# Designing a minibinder against a Bacillaceae replication protein

The target is a replication protein from Bacillaceae: MAKYRMIQTNFWTNPIVSEEMTPEDKYFFLYLLTNPHTTQIGIYRITKKQMAFDTGYSIETIHSLMDRMDRHHDVIRYNPDTRELAIKNWGKYNLHKGGKPINDCIISELQEVQDTSLIPYI

The starting minibinder is: QPSSSEKKRAIIAFLLFLLLFLISNGDSEKAAKLKSRAQRLLEKAQRSRSGISSVAFDEARSAFSSFASSGEFDLDAMEALLDIFEKILDSQ

Backbone model:
Amino acid sequence: MAKYRMIQTNFWTNPIVSEEMTPEDKYFFLYLLTNPHTTQIGIYRITKKQMAFDTGYSIETIHSLMDRMDRHHDVIRYNPDTRELAIKNWGKYNLHKGGKPINDCIISELQEVQDTSLIPYI
Amino acid sequence: QPSSSEKKRAIIAFLLFLLLFLISNGDSEKAAKLKSRAQRLLEKAQRSRSGISSVAFDEARSAFSSFASSGEFDLDAMEALLDIFEKILDSQ
Repeated sequence: MAKYRMIQTNFWTNPIVSEEMTPEDKYFFLYLLTNPHTTQIGIYRITKKQMAFDTGYSIETIHSLMDRMDRHHDVIRYNPDTRELAIKNWGKYNLHKGGKPINDCIISELQEVQDTSLIPYI
Repeated sequence: QPSSSEKKRAIIAFLLFLLLFLISNGDSEKAAKLKSRAQRLLEKAQRSRSGISSVAFDEARSAFSSFASSGEFDLDAMEALLDIFEKILDSQ
């Protein structure tokens, strides 16, 4: 079964991405937006070990990139206790009027969120 | 029968669903008022310590399910849902 995540072309025109991100920042941010653990609502569980495995970076590099995404670029939030990652502004780009199957998926995913303080950022 | 904790989480999820779509798609005066109302109700739901009755919860779940399955997210429908959630949360 194929599973897709589409990226809007305005990713490249976002001033943070175009003007502030290094090439490694851009690659890692695209990875966070498109990996198989992503969900419809933009909050998903993932370990830093899994990020290292998927991207080929060392765990130390993942720590640095995650800190840059969260604290410097302000494009994600990560709860290391629950291992939940939230993509900032995901809803603006990815949550549109949908039919019943999509909306049921959204509700089911919202019910599984452990750290509900992440939800205002998506 | 869901537990008190499960009912609370479901109501929170329903409110978060409405809030997400109001944040993403609403820029009218009515949408702004509904967003503020949803935020207030979410805070109330999160701090609630008493259980929601099974009858009240079934009403809320049924109303939300009808809304979500319609594919219609008009502001009047959202307002009607917030009325139901507020009634439930105020009756604690």

All structures and outcomes here are computed rather than measured, so real binding may differ.

## I23N/S24H

On the binder's first helix, Ile23 has no steady target contact, while Ser24 hydrogen-bonds to the backbone of target Gly91. Is there any binding penalty from I23N/S24H?

Prediction: None; it's a bonus, and this variant becomes the parent for further substitutions. Asn23 grazes target Pro120, and His24 lies against Gly91 and Lys92. The ring's broader surface may repay the lost hydrogen bond, though either substitution could be responsible.

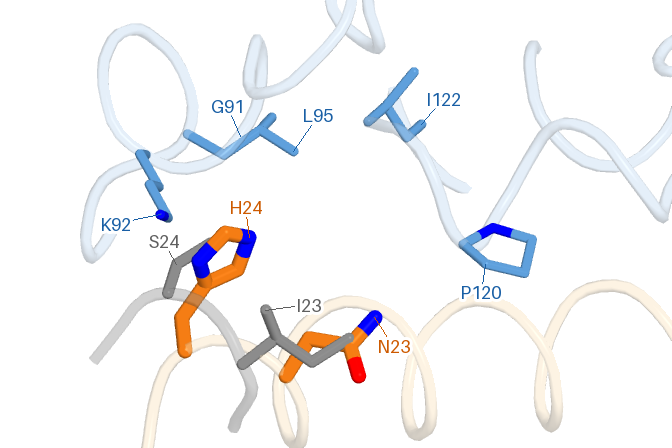
I23N/S24H near target Gly91, Lys92 and Pro120, with old side chains gray, new ones orange and target residues blue. Each close-up shows one of several predicted models, with close polar atoms joined by dashes; the text goes by what most predictions agree on, which may be fewer bonds.

## R9D/N23Q

Binder Arg9, also on helix 1, rests against target Gln111, and Asn23 grazes Pro120. Is R9D/N23Q a gain, a loss or neutral for binding?

Prediction: Loss, so the parent stays. Gln23 hydrogen-bonds to the target backbone at Pro120 and Ile122, but Asp9 hardly reaches Gln111, and binder Ala13 and Gln46 lose contacts. Giving up arginine's reach may outweigh the new bonds.

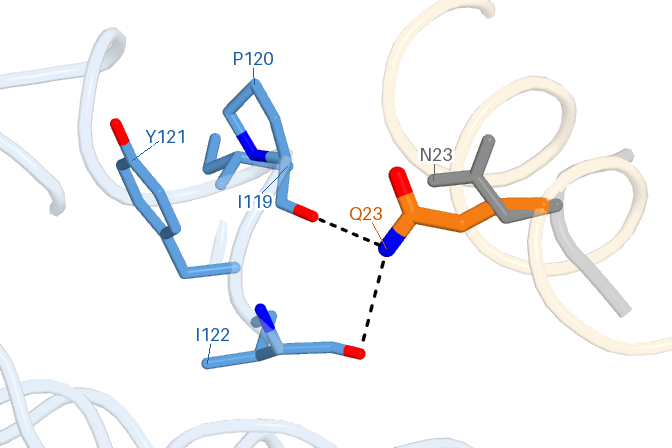
N23Q beside target Ile119 through Ile122.

## F14Y/E72M

Phe14 on binder helix 1 sits against target Ile107, while Glu72 in a binder loop brushes Lys97. Should we consider F14Y/E72M a downgrade from the parent?

Prediction: No, essentially a lateral move, and it is not kept. Tyr14 still meets target Ile107, and Met72 finds no steady partner. Preserving the ring contact and dropping a marginal one probably changes little.

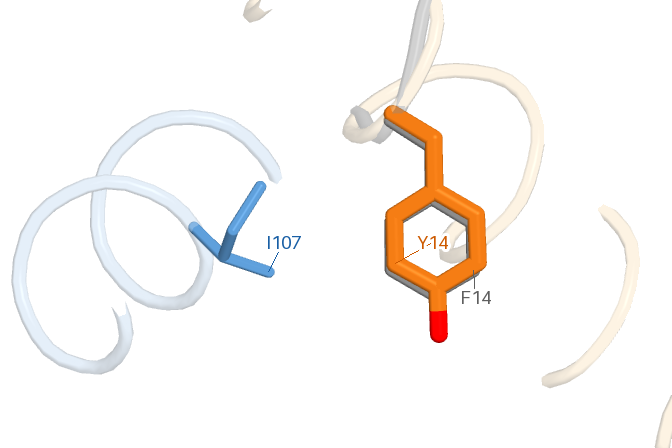
F14Y beside target Ile107.

## Q46P/F73L

Gln46 on binder helix 2 hydrogen-bonds to target Thr116, and the binder's loop residue Phe73 skims Lys97 and Asn103. Does Q46P/F73L carry a binding penalty?

Prediction: Yes, a penalty. Neither new residue holds a target contact, and binder Phe17 leaves target Leu110. Proline cannot replace glutamine's hydrogen bond and may also distort the helix.

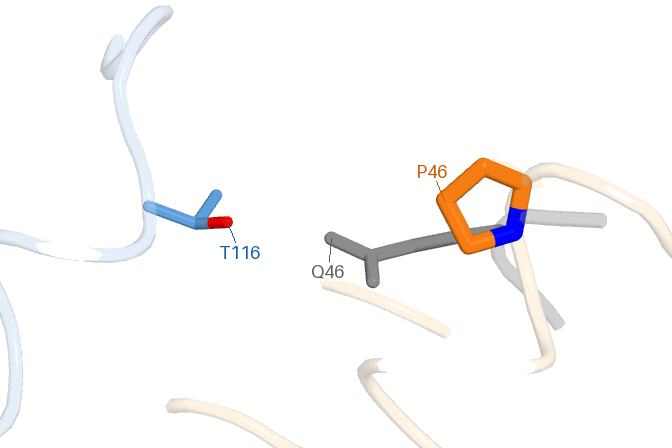
Q46P near target Thr116.

## R9E/S69R

Binder Arg9 leans on target Gln111, while Ser69 on binder helix 3 just reaches Lys100. How would you label R9E/S69R for binding: gain, loss or neutral?

Prediction: Loss, and a large one. The binder cannot be placed reliably, so contacts offer no explanation. Both acidic replacements of Arg9 have fared poorly, but Arg69 might also repel target Lys100.

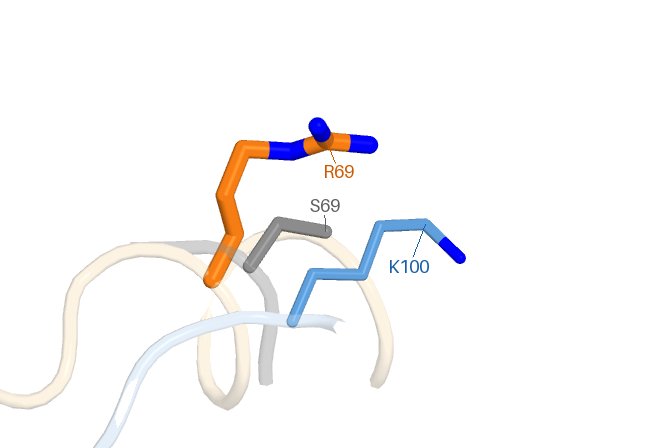
S69R near target Lys100.

## L16Q/F21R

On binder helix 1, Leu16 nestles against target Leu110 and Ile119, and Phe21 lightly touches Leu95, His96 and Ile106. Does L16Q/F21R count as a downgrade?

Prediction: No, an upgrade, and the new parent. Gln16 meets target Ile119 and Pro120, while Arg21 has no steady partner. The binder shifts, giving up some Ala13 and Phe17 contacts, but its Arg9 now hydrogen-bonds to the backbone of target Val113 and lies along Gln114 and Thr116. The benefit may come from this new seating as a whole.

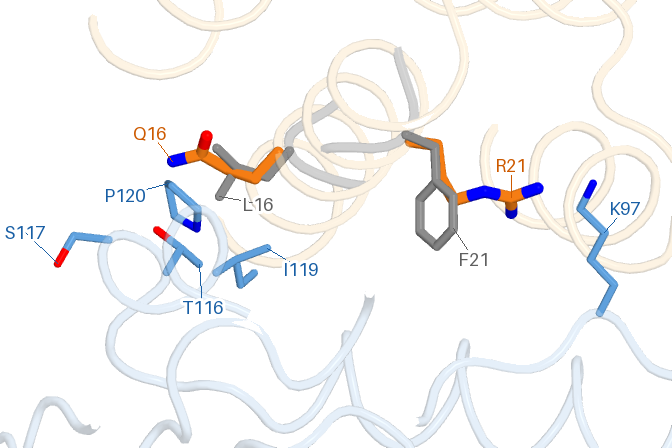
L16Q/F21R with target Lys97, Ile119 and Pro120, the old binder overlaid on the new pose.

## A13M/F14Y

Binder Ala13 touches target Leu110, and Phe14 now covers Ile107, Leu110 and Gln111. Any cost to binding from A13M/F14Y?

Prediction: Yes, a heavy one. Met13 takes over those target residues, Tyr14 loses steady contact, and the pose shifts, undoing binder Arg9's contacts. Since F14Y was tolerated in the earlier pose, crowding by methionine is plausible, though unproven.

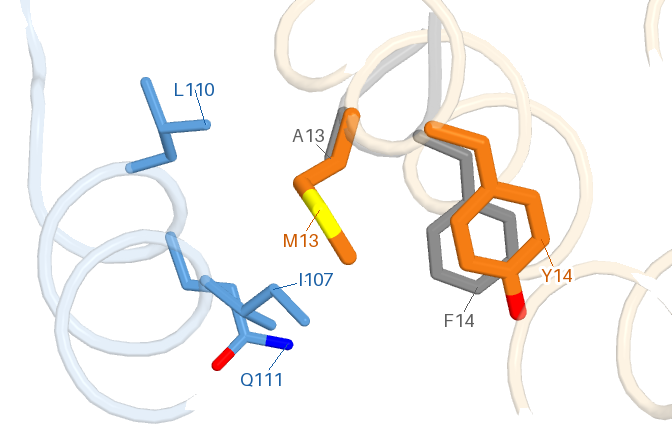
A13M/F14Y with target Ile107, Leu110 and Gln111, the old binder overlaid on the new pose.

## A10F/A68L

Ala10 on binder helix 1 touches target Gln111. Ala68 on helix 3 touches target Asn103 and hydrogen-bonds to it through its own backbone. For binding, is A10F/A68L a gain, a loss or neutral?

Prediction: Gain, and both substitutions are carried forward. Phe10 stays against target Gln111, while Leu68 spans Asn103, Ile106 and Ile107. Covering these hydrophobic isoleucines probably helps, although Phe10 may contribute too.

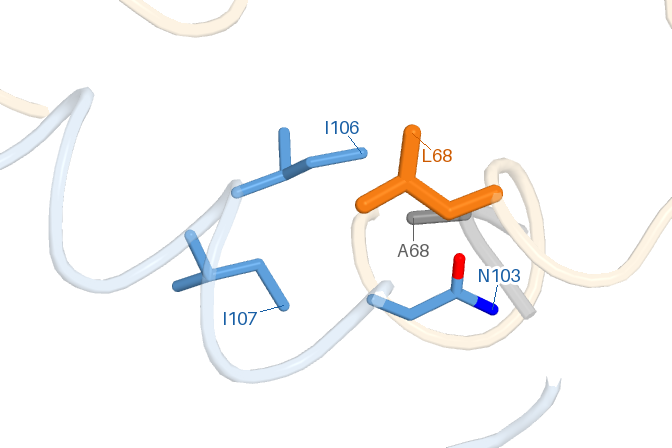
A68L beside target Asn103, Ile106 and Ile107.

## P2M/S65E

Pro2, in the binder's opening loop, has no steady partner, and Ser65 on helix 3 grazes target Ile107. Is P2M/S65E a step down from the parent?

Prediction: Yes, a downgrade. Met2 reaches target Gln111, which binder Phe14 releases. Glu65 touches target Ile107 and forms a salt bridge with Lys100, but also sits near Asp104. Repulsion between the acids may outweigh the bridge.

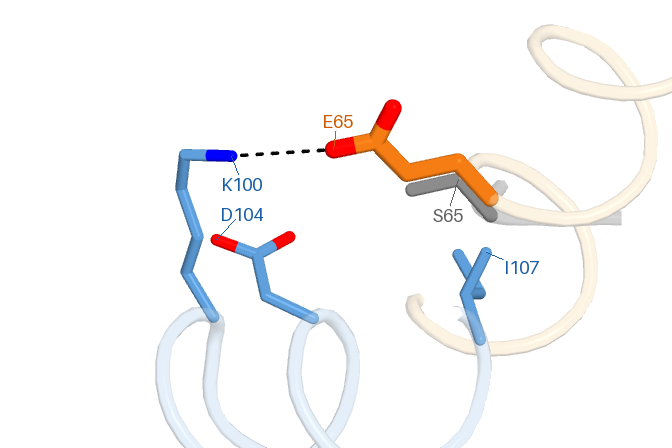
S65E among target Lys100, Asp104 and Ile107.

## P2M/L20M

Binder Pro2 makes no lasting contact, while Leu20 on helix 1 rests on target Ile122. Does binding pay a price for P2M/L20M?

Prediction: No penalty, and no bonus either, so the parent stays. Met2 again meets target Gln111, and Met20 touches Pro120 and Ile122. Methionine seems an adequate hydrophobic stand-in for leucine. With P2M shared, suspicion for the previous loss falls on S65E.

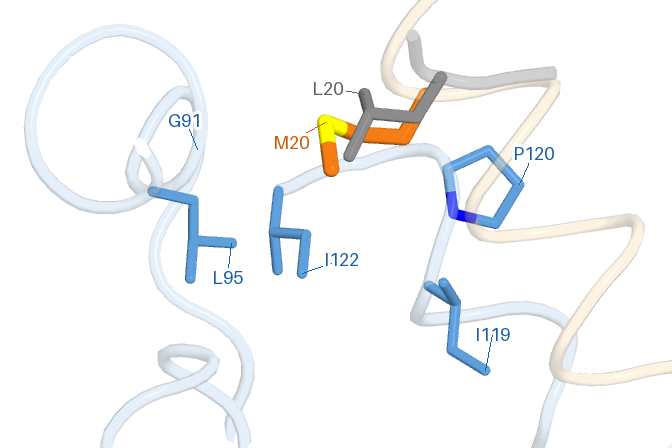
L20M near target Pro120 and Ile122.

## F10M/F57Y

Binder Phe10 lies against target Gln111, which Phe57 on binder helix 3 only brushes. Which label fits the binding of F10M/F57Y: gain, loss or neutral?

Prediction: Neutral, and neither substitution is kept. Met10 preserves the Gln111 contact, and Tyr57 adds a hydrogen bond to it. Such a bond may bring little because both partners give up bonds to water.

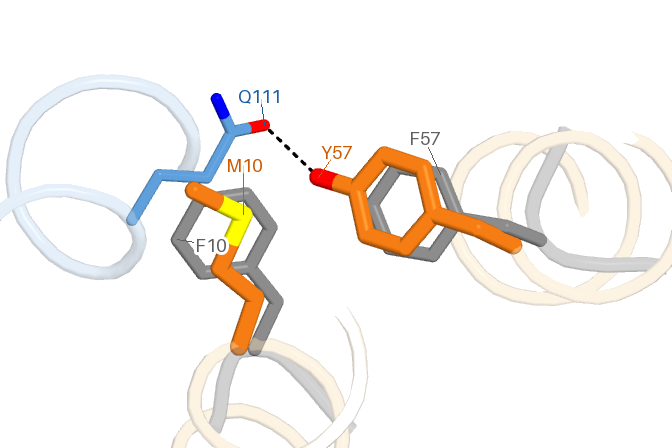
F10M/F57Y around target Gln111.

## F10L/F17H

Along binder helix 1, Phe10 meets target Gln111, and Phe17 covers Ile106 and Leu110. Should F10L/F17H be considered a downgrade?

Prediction: Yes, a severe one, with no dependable placement from which to read contacts. Position 10 has already tolerated methionine, so the likelier cause is polar histidine facing a hydrophobic patch.

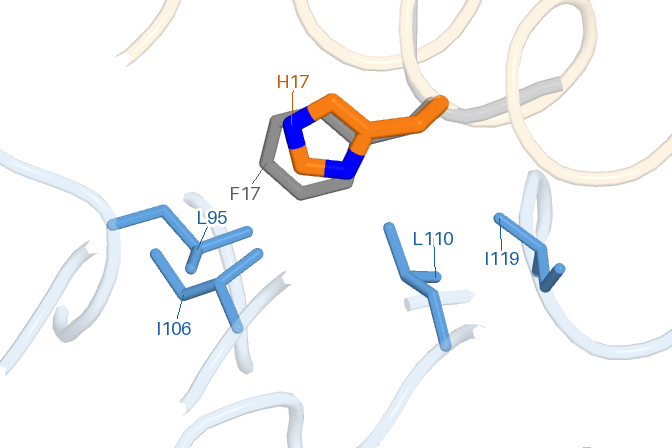
F17H with target Leu95, Ile106, Leu110 and Ile119.

## F10Y/L68R

Binder Phe10 contacts target Gln111, and Leu68 spans Asn103, Ile106 and Ile107. Any binding penalty from F10Y/L68R?

Prediction: Yes, a large penalty. Tyr10 touches target Ile107 and Gln111. Arg68 forms a salt bridge with target Asp104, but approaches the positive Lys100 and abandons both isoleucines. The binder shifts and its Arg9 loses its hold. Lost hydrophobic cover and charge repulsion probably both matter.

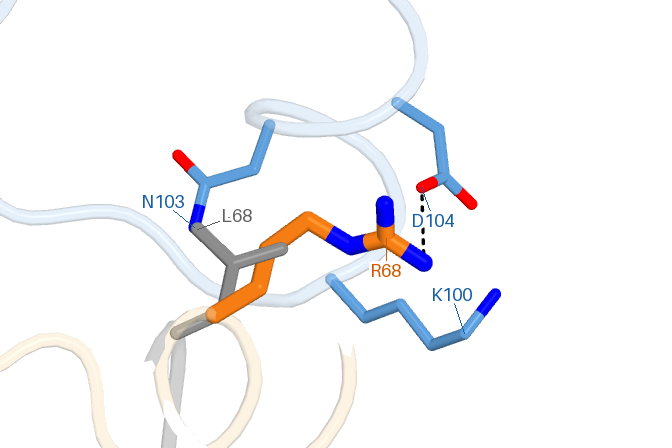
L68R with target Lys100, Asn103 and Asp104, the old binder overlaid on the new pose.

## R9L/F17L

Binder Arg9 bonds to the backbone of target Val113 and touches Gln114 and Thr116, while binder Phe17 covers Ile106 and Leu110. Would you call R9L/F17L a gain, a loss or neutral for binding?

Prediction: A large loss, leaving the binder's placement uncertain. Leucine offers neither arginine's hydrogen bond nor phenylalanine's broad face, and either absence could be responsible.

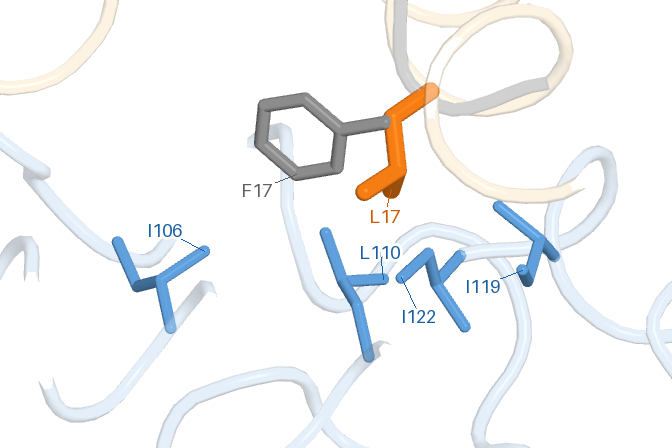
F17L with target Ile106, Leu110, Ile119 and Ile122, the variant overlaid on the parent's pose.

## F14Y/L68E

Binder Phe14 covers target Ile107, Leu110 and Gln111, and binder Leu68 covers Asn103, Ile106 and Ile107. Is F14Y/L68E a downgrade from the parent?

Prediction: Yes, a downgrade. Tyr14 keeps only Ile107. Glu68 gains hydrogen bonds and a salt bridge to target Lys100, but leaves the isoleucines and sits near the negative Asp104. The pose shifts, again costing binder Arg9 its contacts. Either charge at position 68 seems to meet repulsion alongside attraction.

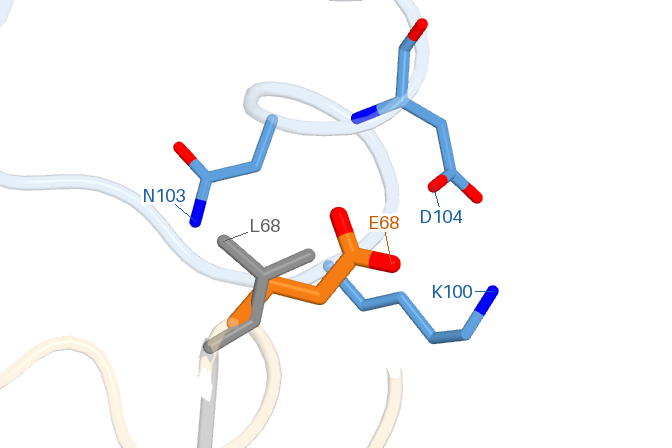
L68E with target Lys100, Asn103 and Asp104, the old binder overlaid on the new pose.

## F14V/L68A

Binder Phe14 and Leu68 share target Ile107, the former also reaching Leu110 and Gln111, the latter Asn103 and Ile106. Does F14V/L68A bring a binding penalty?

Prediction: Yes, a steep one. Val14 has no steady contact, Ala68 meets target Asn103 and Ile107 but misses Ile106, and binder Arg9 trades its Val113 bond for one to Gln114. The smaller side chains probably leave the hydrophobic surface poorly covered.

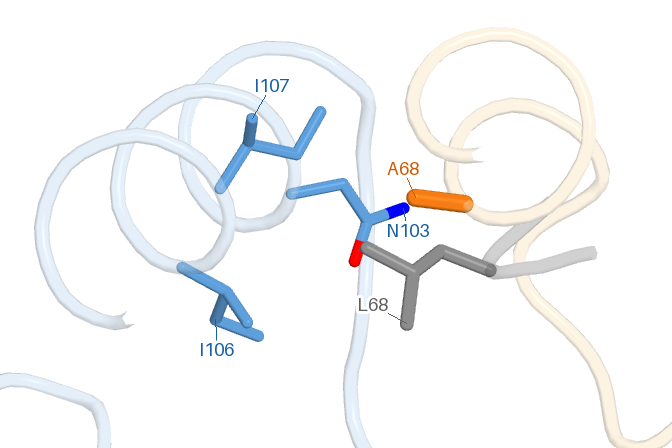
L68A beside target Asn103, Ile106 and Ile107.

## What this target wants

The best design is the A10F/A68L variant, which also carries I23N/S24H and L16Q/F21R. It is predicted to bind far better than the start, with a confidently modelled interface.

Its sequence is: QPSSSEKKRFIIAFLQFLLLRLNHNGDSEKAAKLKSRAQRLLEKAQRSRSGISSVAFDEARSAFSSFLSSGEFDLDAMEALLDIFEKILDSQ

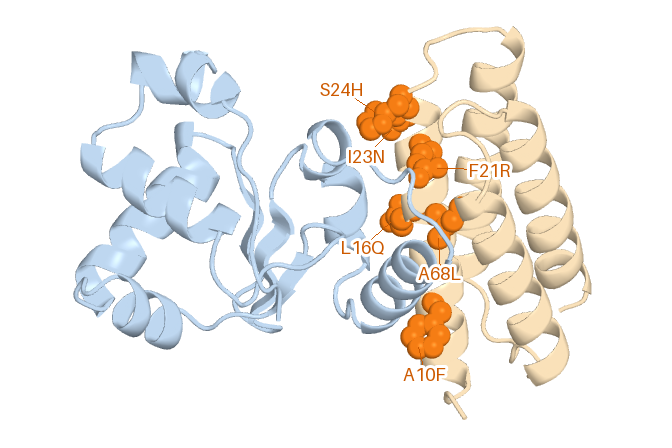
The final complex, with the target pale blue, the binder pale orange and side chains that differ from the start as orange spheres.

The predictions favor large hydrophobic side chains over target Ile106, Ile107 and Leu110, supplied by binder Phe14, Phe17, Phe64 and Leu68, with a small alanine at neighboring position 13. Binder position 20 accepts leucine or methionine against target Ile122, and position 10 accepts phenylalanine or methionine against Gln111.

Around that center, they favor long polar side chains: binder Arg9 reaching the backbone of target Val113, and Gln16 lying on Ile119 and Pro120. Binder Arg61 bonds to target Gln111 and Ile12 touches Thr116, though these binder residues, like Phe64, are never varied.

The predictions disfavor charges at binder positions 65 and 68, where target Lys100 and Asp104 sit close together. They also disfavor variants that replace Arg9 or Phe17, shrink Phe14, enlarge Ala13 or put proline at position 46. Because the substitutions come in pairs, each single-position lesson remains an inference.